User: What is this antibody Fv aimed at, and how does it sit?

The target, an inhibitor I9 domain-containing protein from Pleurotus: MHVGHFIILFKPHVSLPEVKEYAKQILHQGGEITHEFDFIKGFAAALTDQSLQTLQSLRDNDIVDSIEPDQRVTTQG

The starting design: VH: EVQLVESGGGLVQPGGSLRLSCAASGFTFSNSYIHWVRQAPGKGLEWVARIPIGSGLKRYADSVKGRFTISADTSKNTAYLQMNSLRAEDTAVYYCSRSPYIHPEGLDVWGQGTLVTVSS VL: DIQMTQSPSSLSASVGDRVTITCRASQDIIEFLAWYQQKPGKAPKLLIYSADNLQSGVPSRFSGSRSGTDFTLTISSLQPEDFATYYCQQYYLAKLTFGQGTKVEIK

The predicted pose of the binder on its target:
């Protein structure tokens, strides 16, 4: 059950392999990765309650920089 | 027994509309993605659309976006593909398939398919 | 979008042969790759998920492996019922994509 679509940005000290491992965790928790950004460490994702909580914990631990709702979510595909 | 059954295929003229149904049984419908995958005669598989049953965002292939709408009725354990503005290149066998929400395992259940022919 | 490139497009082999089919992803998809078998006139059937996990009910002669963005399906001893077309498919991104398929013919 998805709770929304979000843009997630990571702190600069987080490596690209670590970002990929977090994307993998999101997928295992029932989320979706809709887009990976080329020039900024982050991705767009549809999140469940569980995967949102995971990312919020990572923000509290200085891994995730921001978790913002994606206001353009009407014509995704 | 876990099962998906497609229906609603047929012959339609270009510019026409058709609605496909995918009836599900033997599993918890509300914890699944339902996908439509099509295969033109003699060609490979092309993913068309998916819907996470319950709440969540629908996804479409670029080739069908704006013309096709995926939907579901959880009270009937049925997903639908509304196809509008049909073109000859939409001619294909349309399969519905399932993937689980958690611990994604690919498309683990498939229906037998329903043929859509778009012919002028 | 992620492109999946399969090779070869077709092959012929004898019963008992070891057969390998490869699939290359255009970007890193981690392990989120599945393999499907499709026989003429039938729906596809899931063989392998997460690159190397055998689906329940699939014979153990089928196996999968991953090296970076290169994925391999192996049939250790080809059987007559393995005549089919095989597809890889990524499910890392929400827009799913299939490879173009590999037709396996039994001599």
């Amino acid at each position: 059950m998805h709770v929304g679509h979000f843009i997630i940005l990571f702190k600069p000290h987080v490596s690209l392999p670590e970002v990929k491992e977090y994307a993998k965790q999101i997928l295992h928790q029932g989320g979706e990765i809709t887009h990976e950004f080329d020039f900024i460490k982050g991705f767009a994702a549809a999140l469940t309650d569980q995967s949102l909580q995971t990312l919020q914990s990572l923000r509290d631990n200085d891994i995730v920089d921001s978790i913002e709702p994606d206001q353009r979510v009407t014509t995704q595909g | 027994e876990v099962q998906l059954v497609e229906s609603g295929g047929g012959l339609v003229q270009p510019g026409g509309s058709l609605r496909l149904s995918c009836a599900a049984s033997g599993f918890t419908f509300s914890n699944s993605y339902i996908h439509w995958v099509r295969q033109a005669p003699g060609k490979g598989l092309e993913w068309v659309a998916r819907i996470p049953i319950g709440s969540g965002l629908k996804r479409y292939a670029d080739s069908v976006k704006g013309r096709f709408t995926i939907s579901a009725d959880t009270s009937k354990n049925t997903a639908y593909l509304q196809m509008n503005s049909l073109r000859a290149e939409d001619t294909a066998v349309y399969y519905c398939s399932r993937s689980p929400y958690i611990h994604p395992e690919g498309l683990d259940v498939w229906g037998q398919g329903t043929l859509v022919t778009v012919s002028s | 979008d992620i492109q999946m490139t399969q090779s070869p497009s077709s092959l012929s082999a004898s019963v008992g042969d070891r057969v390998t089919i490869t699939c290359r992803a255009s970007q890193d998809i981690i392990e989120f790759l599945a393999w499907y078998q499709q026989k003429p006139g039938k729906a596809p059937k899931l063989l392998i998920y997460s690159a190397d996990n055998l689906q329940s009910g699939v014979p153990s002669r089928f196996s999968g492996s991953r090296s970076g963005t290169d994925f391999t399906l192996t049939i250790s001893s080809l059987q007559p019922e393995d005549f089919a077309t095989y597809y890889c498919q990524q499910y890392y991104l929400a827009k799913l994509t299939f490879g173009q398929g590999t037709k396996v013919e039994i001599k």

Advisor: The structures and outcomes here are model predictions, and experiments might show something different. Numbering is sequential along each chain. Binder residues are marked HC (heavy chain) or LC (light chain), and unmarked ones are the target's.

The LC lies along the target helix bearing Lys20, Lys24, Leu27 and His28, and reaches the strand from Glu32 to Glu36. The HC covers Met1 and His2 and forms salt bridges with Glu32.

User: The first trial changes HC tyrosine 33 to leucine and LC aspartate 28 to glutamine. What happens?

Advisor: HC Tyr33 hydrogen-bonds to His2 and Glu32, and LC Asp28 holds Lys20 through its backbone. The variant comes out far behind in the prediction, with no reliable pose. Leucine cannot make tyrosine's hydrogen bonds, which may matter, though either mutation could be responsible.

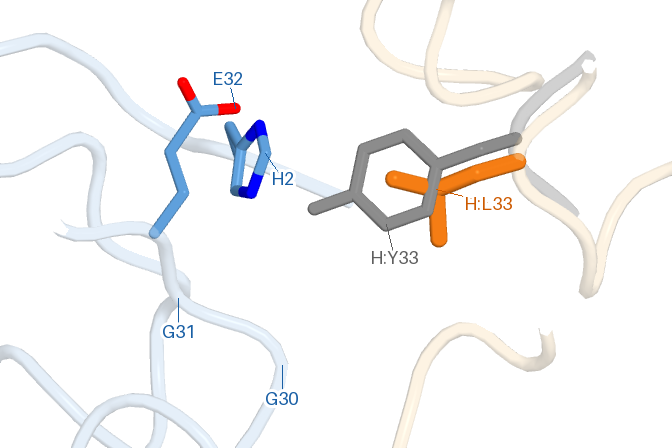
HC tyrosine 33 to leucine near His2 and Glu32, with the old side chain gray, the new one orange and target residues blue. Dashes in these pictures mark polar contacts in a single prediction; the discussion ignores those that don't recur across predictions.

User: What about HC serine 55 to aspartate, LC tyrosine 92 to phenylalanine and LC lysine 95 to serine?

Advisor: HC Ser55 bonds to His2, and LC Lys95 has no lasting contact. LC Tyr92 lies against Lys20, Ala23, Leu27 and Ile33 and hydrogen-bonds to Glu36. The prediction puts this far behind, its placement uncertain. Losing the hydroxyl that can bond to Glu36 is one possible cause.

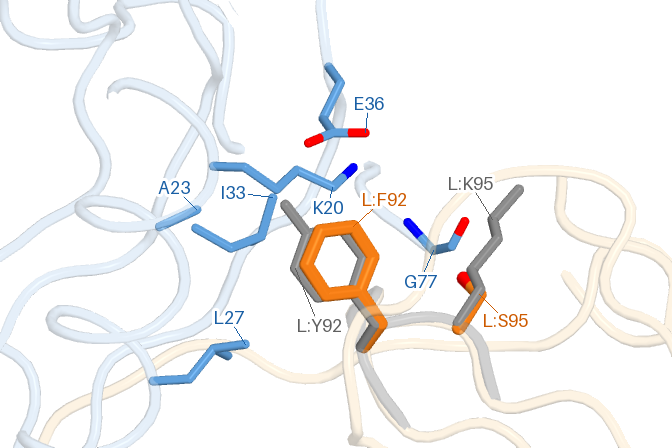
LC tyrosine 92 to phenylalanine and LC lysine 95 to serine, overlaid on the template's pose near Leu27 and Glu36.

User: And HC proline 52 to alanine with HC glycine 54 to glutamine?

Advisor: HC Pro52 rests on His2, while HC Gly54 only grazes Met1. The pair comes out ahead in the prediction and becomes the template, the design that further mutations build on. HC Ala52 hardly reaches His2, but HC Gln54 packs against Met1 and bonds to its backbone, plausibly gripping the target's N-terminus better.

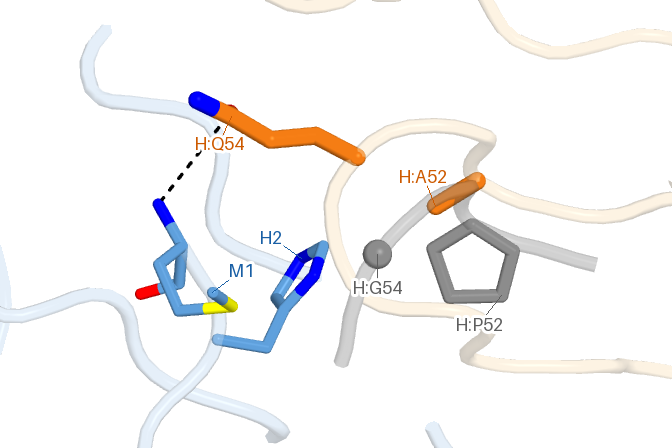
HC proline 52 to alanine and HC glycine 54 to glutamine beside Met1 and His2.

User: How do LC isoleucine 30 to glutamine and LC phenylalanine 32 to threonine fare?

Advisor: LC Ile30 touches Lys20, and LC Phe32 covers Lys24, Leu27 and His28. The variant falls far behind, without a dependable predicted pose. The polar replacements probably cover the helix's nonpolar surface poorly.

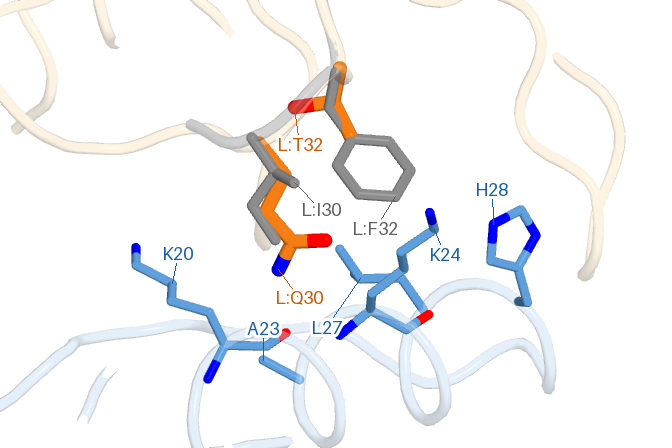
LC isoleucine 30 to glutamine and LC phenylalanine 32 to threonine, overlaid on the template's pose by Lys24 and Leu27.

User: What of HC isoleucine 102 to lysine and HC histidine 103 to glutamate?

Advisor: HC Ile102 skims His28, Gln29 and Gly30, and HC His103 binds His28 through both backbone and side chain. The prediction is about level, so the template stays. HC Lys102 reaches Gln29 and Gln50, while HC Glu103 keeps a bond to His28 but loses the backbone pairing. Gains and losses may cancel.

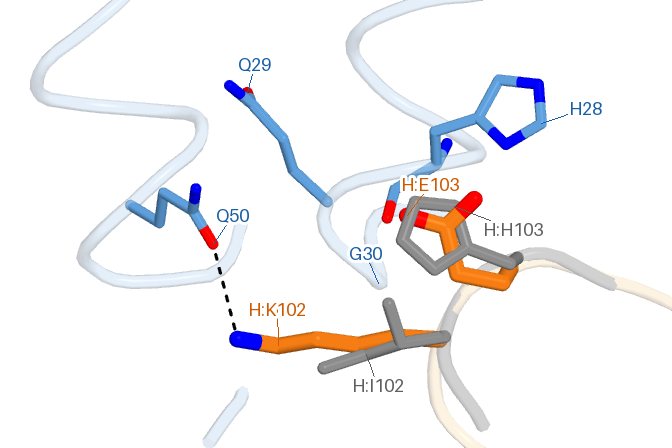
HC isoleucine 102 to lysine and HC histidine 103 to glutamate near His28, Gln29 and Gln50.

User: Suppose we change HC arginine 50 to asparagine and HC leucine 57 to glutamine?

Advisor: HC Arg50 forms a salt bridge with Glu32, and HC Leu57 leans on His2. This comes out behind in the prediction. HC Gln57 bonds to His5, but HC Asn50 holds nothing steadily, suggesting that the new bond cannot replace the charge pair.

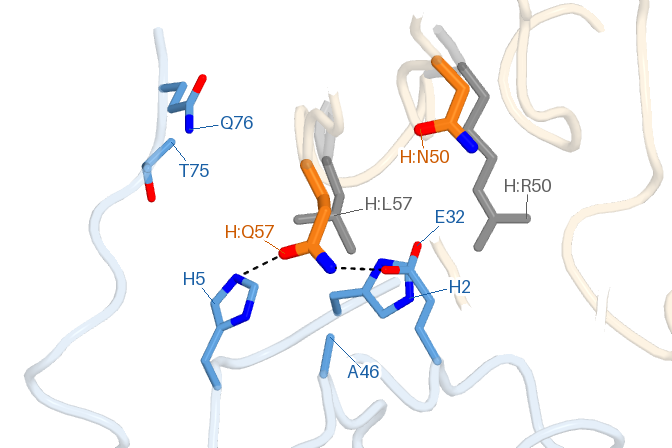
HC arginine 50 to asparagine and HC leucine 57 to glutamine near His5 and Glu32.

User: And HC tyrosine 33 to arginine with HC proline 100 to glutamine?

Advisor: HC Tyr33 hydrogen-bonds to Glu32, and HC Pro100 makes no regular contact. The prediction places the variant ahead, making it the template. HC Arg33 forms a salt bridge with Glu32 and bonds to the Gly30 backbone, though some HC contacts with His2 disappear. Charge pairing likely helps, but HC Gln100, still without steady contact, could alter its loop's shape.

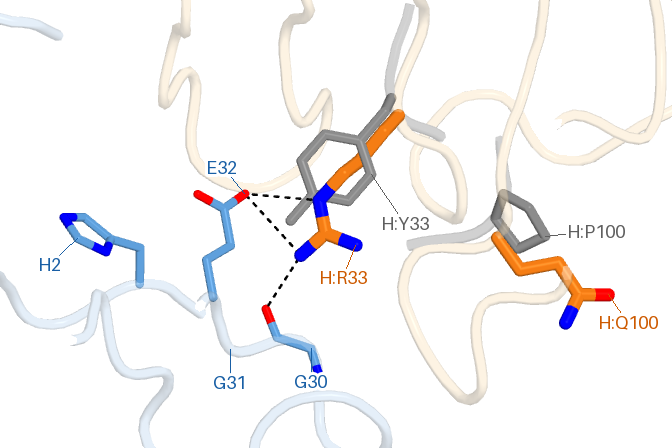
HC tyrosine 33 to arginine and HC proline 100 to glutamine near Gly30 and Glu32.

User: What about HC lysine 58 to threonine, HC arginine 59 to serine and HC histidine 103 to arginine?

Advisor: HC Lys58 pairs backbones with Gly77, HC Arg59 now only brushes Glu32 and nearby residues, and HC His103 holds His28. The result is roughly a predicted tie, and the template stands. HC Ser59 bonds to Glu32 and HC Arg103 keeps the backbone bond to His28, but HC Thr58 loses Gly77, perhaps offsetting any gain.

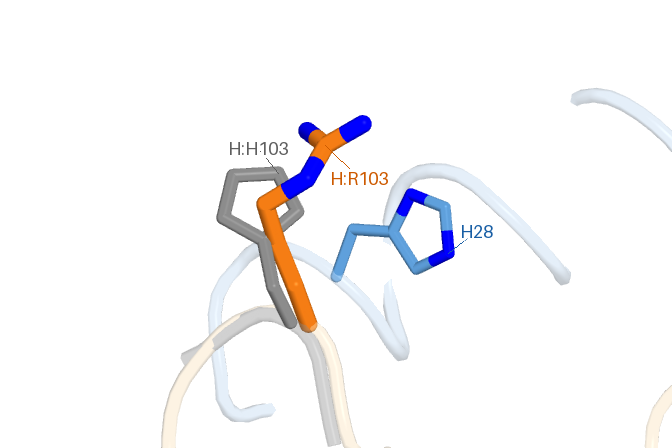
HC histidine 103 to arginine beside His28.

User: How about HC leucine 57 to arginine, HC histidine 103 to asparagine and LC tyrosine 92 to leucine?

Advisor: HC Leu57 touches His2 and His5, HC His103 binds His28, and LC Tyr92 spans Ala23, Leu27 and Glu36. In the prediction this lands far behind. HC Arg57 bonds to His2 and His5, and HC Asn103 retains His28. LC Leu92, however, merely touches Glu36, and LC Asp28 loses its bond to Lys20. The loosened hold on the helix is a likely cause.

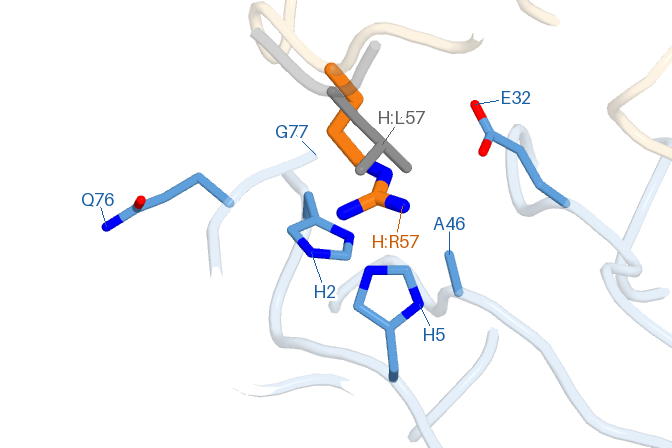
HC leucine 57 to arginine near His2 and His5.

User: And LC glutamine 27 to glycine with LC tyrosine 92 to aspartate?

Advisor: Both original residues hydrogen-bond to Glu36. The variant comes out far behind, and the model cannot place it confidently. Glycine has no side chain to offer, and aspartate may repel Glu36.

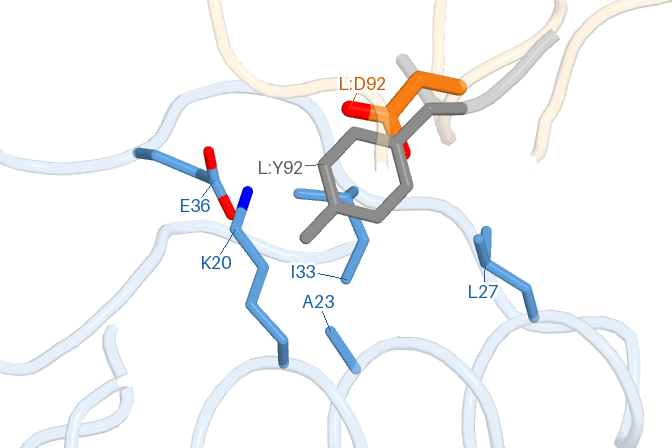
LC tyrosine 92 to aspartate, overlaid on the template's pose near Leu27 and Glu36.

User: What happens with HC arginine 59 to serine, HC histidine 103 to arginine and HC glutamate 105 to asparagine?

Advisor: HC Arg59 grazes Glu32, HC His103 binds His28, and HC Glu105 has no stable partner. This set comes out ahead in the prediction and is the new template. HC Ser59 bonds to Glu32, HC Arg103 and HC Pro104 pack against His28, and HC Asn105 stays free. The serine and arginine only tied when accompanied by HC Thr58, so keeping HC Lys58 or removing the charge at HC 105 may make the difference.

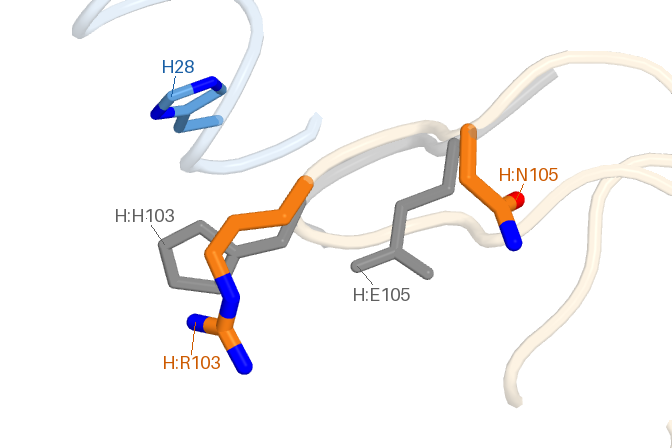
HC histidine 103 to arginine and HC glutamate 105 to asparagine, with His28.

User: What of HC glutamine 54 to leucine, HC tyrosine 101 to aspartate and LC glutamate 31 to tyrosine?

Advisor: HC Gln54 and HC Tyr101 both touch Met1, the latter also Gly30, and LC Glu31 forms a salt bridge with Lys24. The prediction leaves this far behind. HC Leu54 and HC Asp101 scarcely meet the target, while LC Tyr31 gains a bond to His28 but gives up the salt bridge. Losing both Met1 packing and that charge pair may explain it.

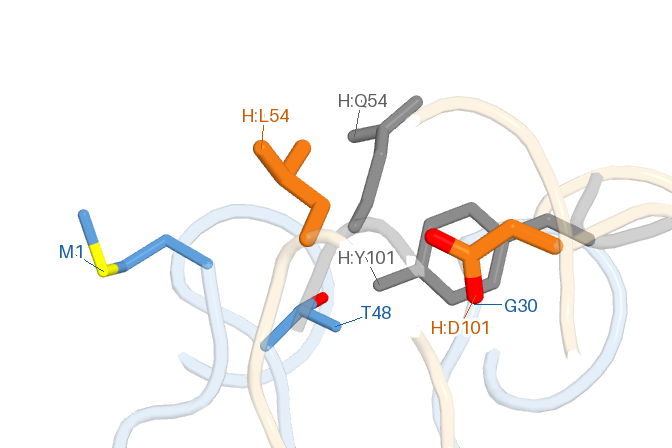
HC glutamine 54 to leucine and HC tyrosine 101 to aspartate near Met1 and Gly30.

User: And LC phenylalanine 32 to proline with LC tyrosine 92 to asparagine?

Advisor: The two rings share Leu27 and together cover the surface from the helix to Glu36. Far behind is where the prediction puts this pair, with no trustworthy pose. The smaller side chains probably leave that surface unfilled.

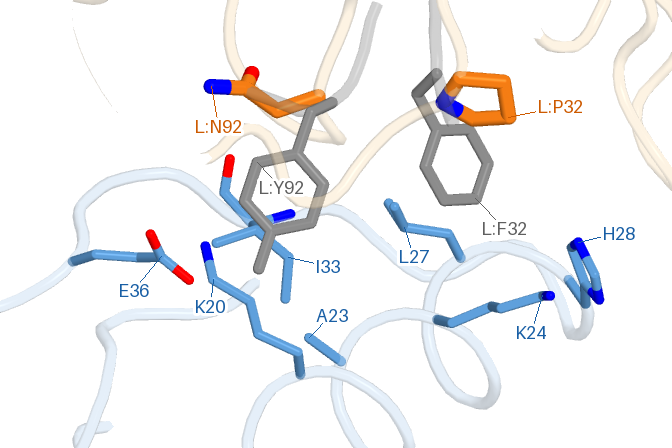
LC phenylalanine 32 to proline and LC tyrosine 92 to asparagine, overlaid on the template's pose around Leu27.

User: How do HC arginine 33 to histidine, HC serine 59 to threonine and LC isoleucine 30 to phenylalanine fare?

Advisor: HC Arg33 and HC Ser59 bind Glu32, and LC Ile30 rests on Lys20 and Lys24. The variant trails far behind in the prediction, its position unresolved. Histidine, shorter and mostly neutral, may lose the salt bridge, and the other two mutations could crowd their sites.

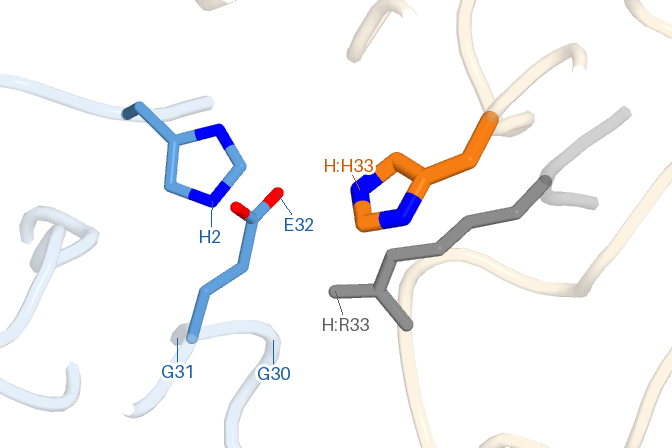
HC arginine 33 to histidine near Gly30 and Glu32.

User: What about HC tyrosine 101 to proline and HC arginine 103 to phenylalanine?

Advisor: HC Tyr101 contacts Met1 and Gly30, and HC Arg103 holds His28. They come out about even with the template in the prediction, so it stays. HC Pro101 trades its packing for a backbone bond with Gly30, and HC Phe103 preserves both contacts with His28. This loop seems to rely considerably on its backbone.

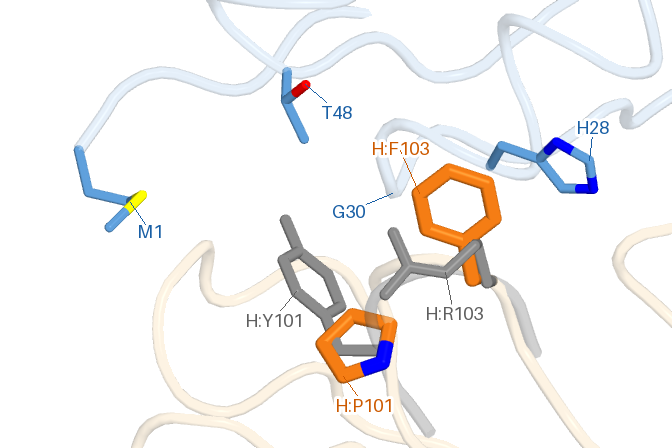
HC tyrosine 101 to proline and HC arginine 103 to phenylalanine near Met1, His28 and Gly30.

User: And HC arginine 33 to leucine, HC arginine 50 to tyrosine and LC tyrosine 92 to glutamine?

Advisor: Both arginines form salt bridges with Glu32, and LC Tyr92 links the helix to Glu36. The prediction has this far behind, with no settled pose. Removing both charges and the ring probably weakens two anchors at once.

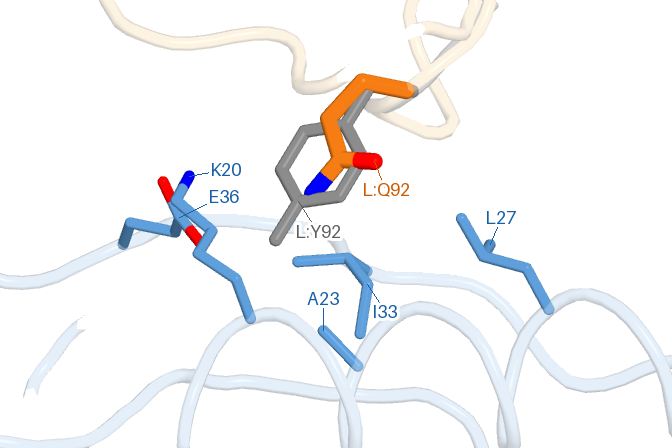
LC tyrosine 92 to glutamine, overlaid on the template's pose near Leu27 and Glu36.

User: Which design is best overall?

Advisor: The current template comes out far ahead of the start, with a confidently predicted interface. It carries HC Arg33, HC Ala52, HC Gln54, HC Ser59, HC Gln100, HC Arg103 and HC Asn105, and its LC is unchanged.

Its sequence: VH: EVQLVESGGGLVQPGGSLRLSCAASGFTFSNSRIHWVRQAPGKGLEWVARIAIQSGLKSYADSVKGRFTISADTSKNTAYLQMNSLRAEDTAVYYCSRSQYIRPNGLDVWGQGTLVTVSS VL: DIQMTQSPSSLSASVGDRVTITCRASQDIIEFLAWYQQKPGKAPKLLIYSADNLQSGVPSRFSGSRSGTDFTLTISSLQPEDFATYYCQQYYLAKLTFGQGTKVEIK

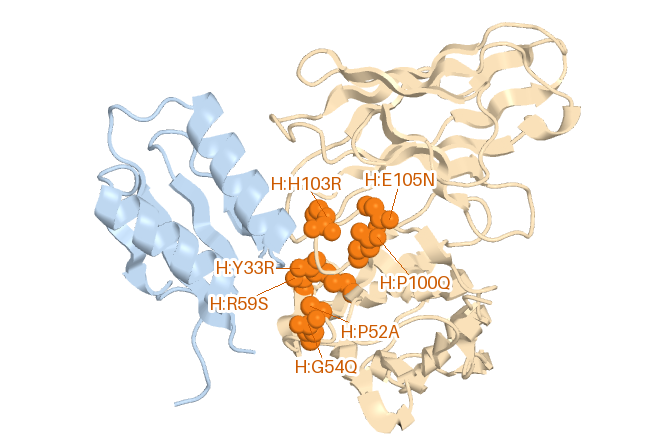
The whole final complex, with the target pale blue, the binder pale orange and side chains that differ from the start as orange spheres.

User: So what does this target want from a binder?

Advisor: The predictions favor positive charges at HC 33 and HC 50 around Glu32, with a small hydrogen-bonding serine at HC 59. They favor glutamine at HC 54 against Met1, while HC 103 accepts varied side chains beside His28. Along the helix, they favor nonpolar cover from LC Ile30 and LC Phe32, an acidic LC Glu31 facing Lys24, and LC Tyr92, whose ring meets Leu27 and whose hydroxyl can reach Glu36.

The changes to avoid appear to be replacing either LC ring or removing the salt bridges to Glu32 and Lys24. Every variant lacking LC Tyr92 comes out far behind in the prediction, although mutations always come in groups, so each position's role remains an inference.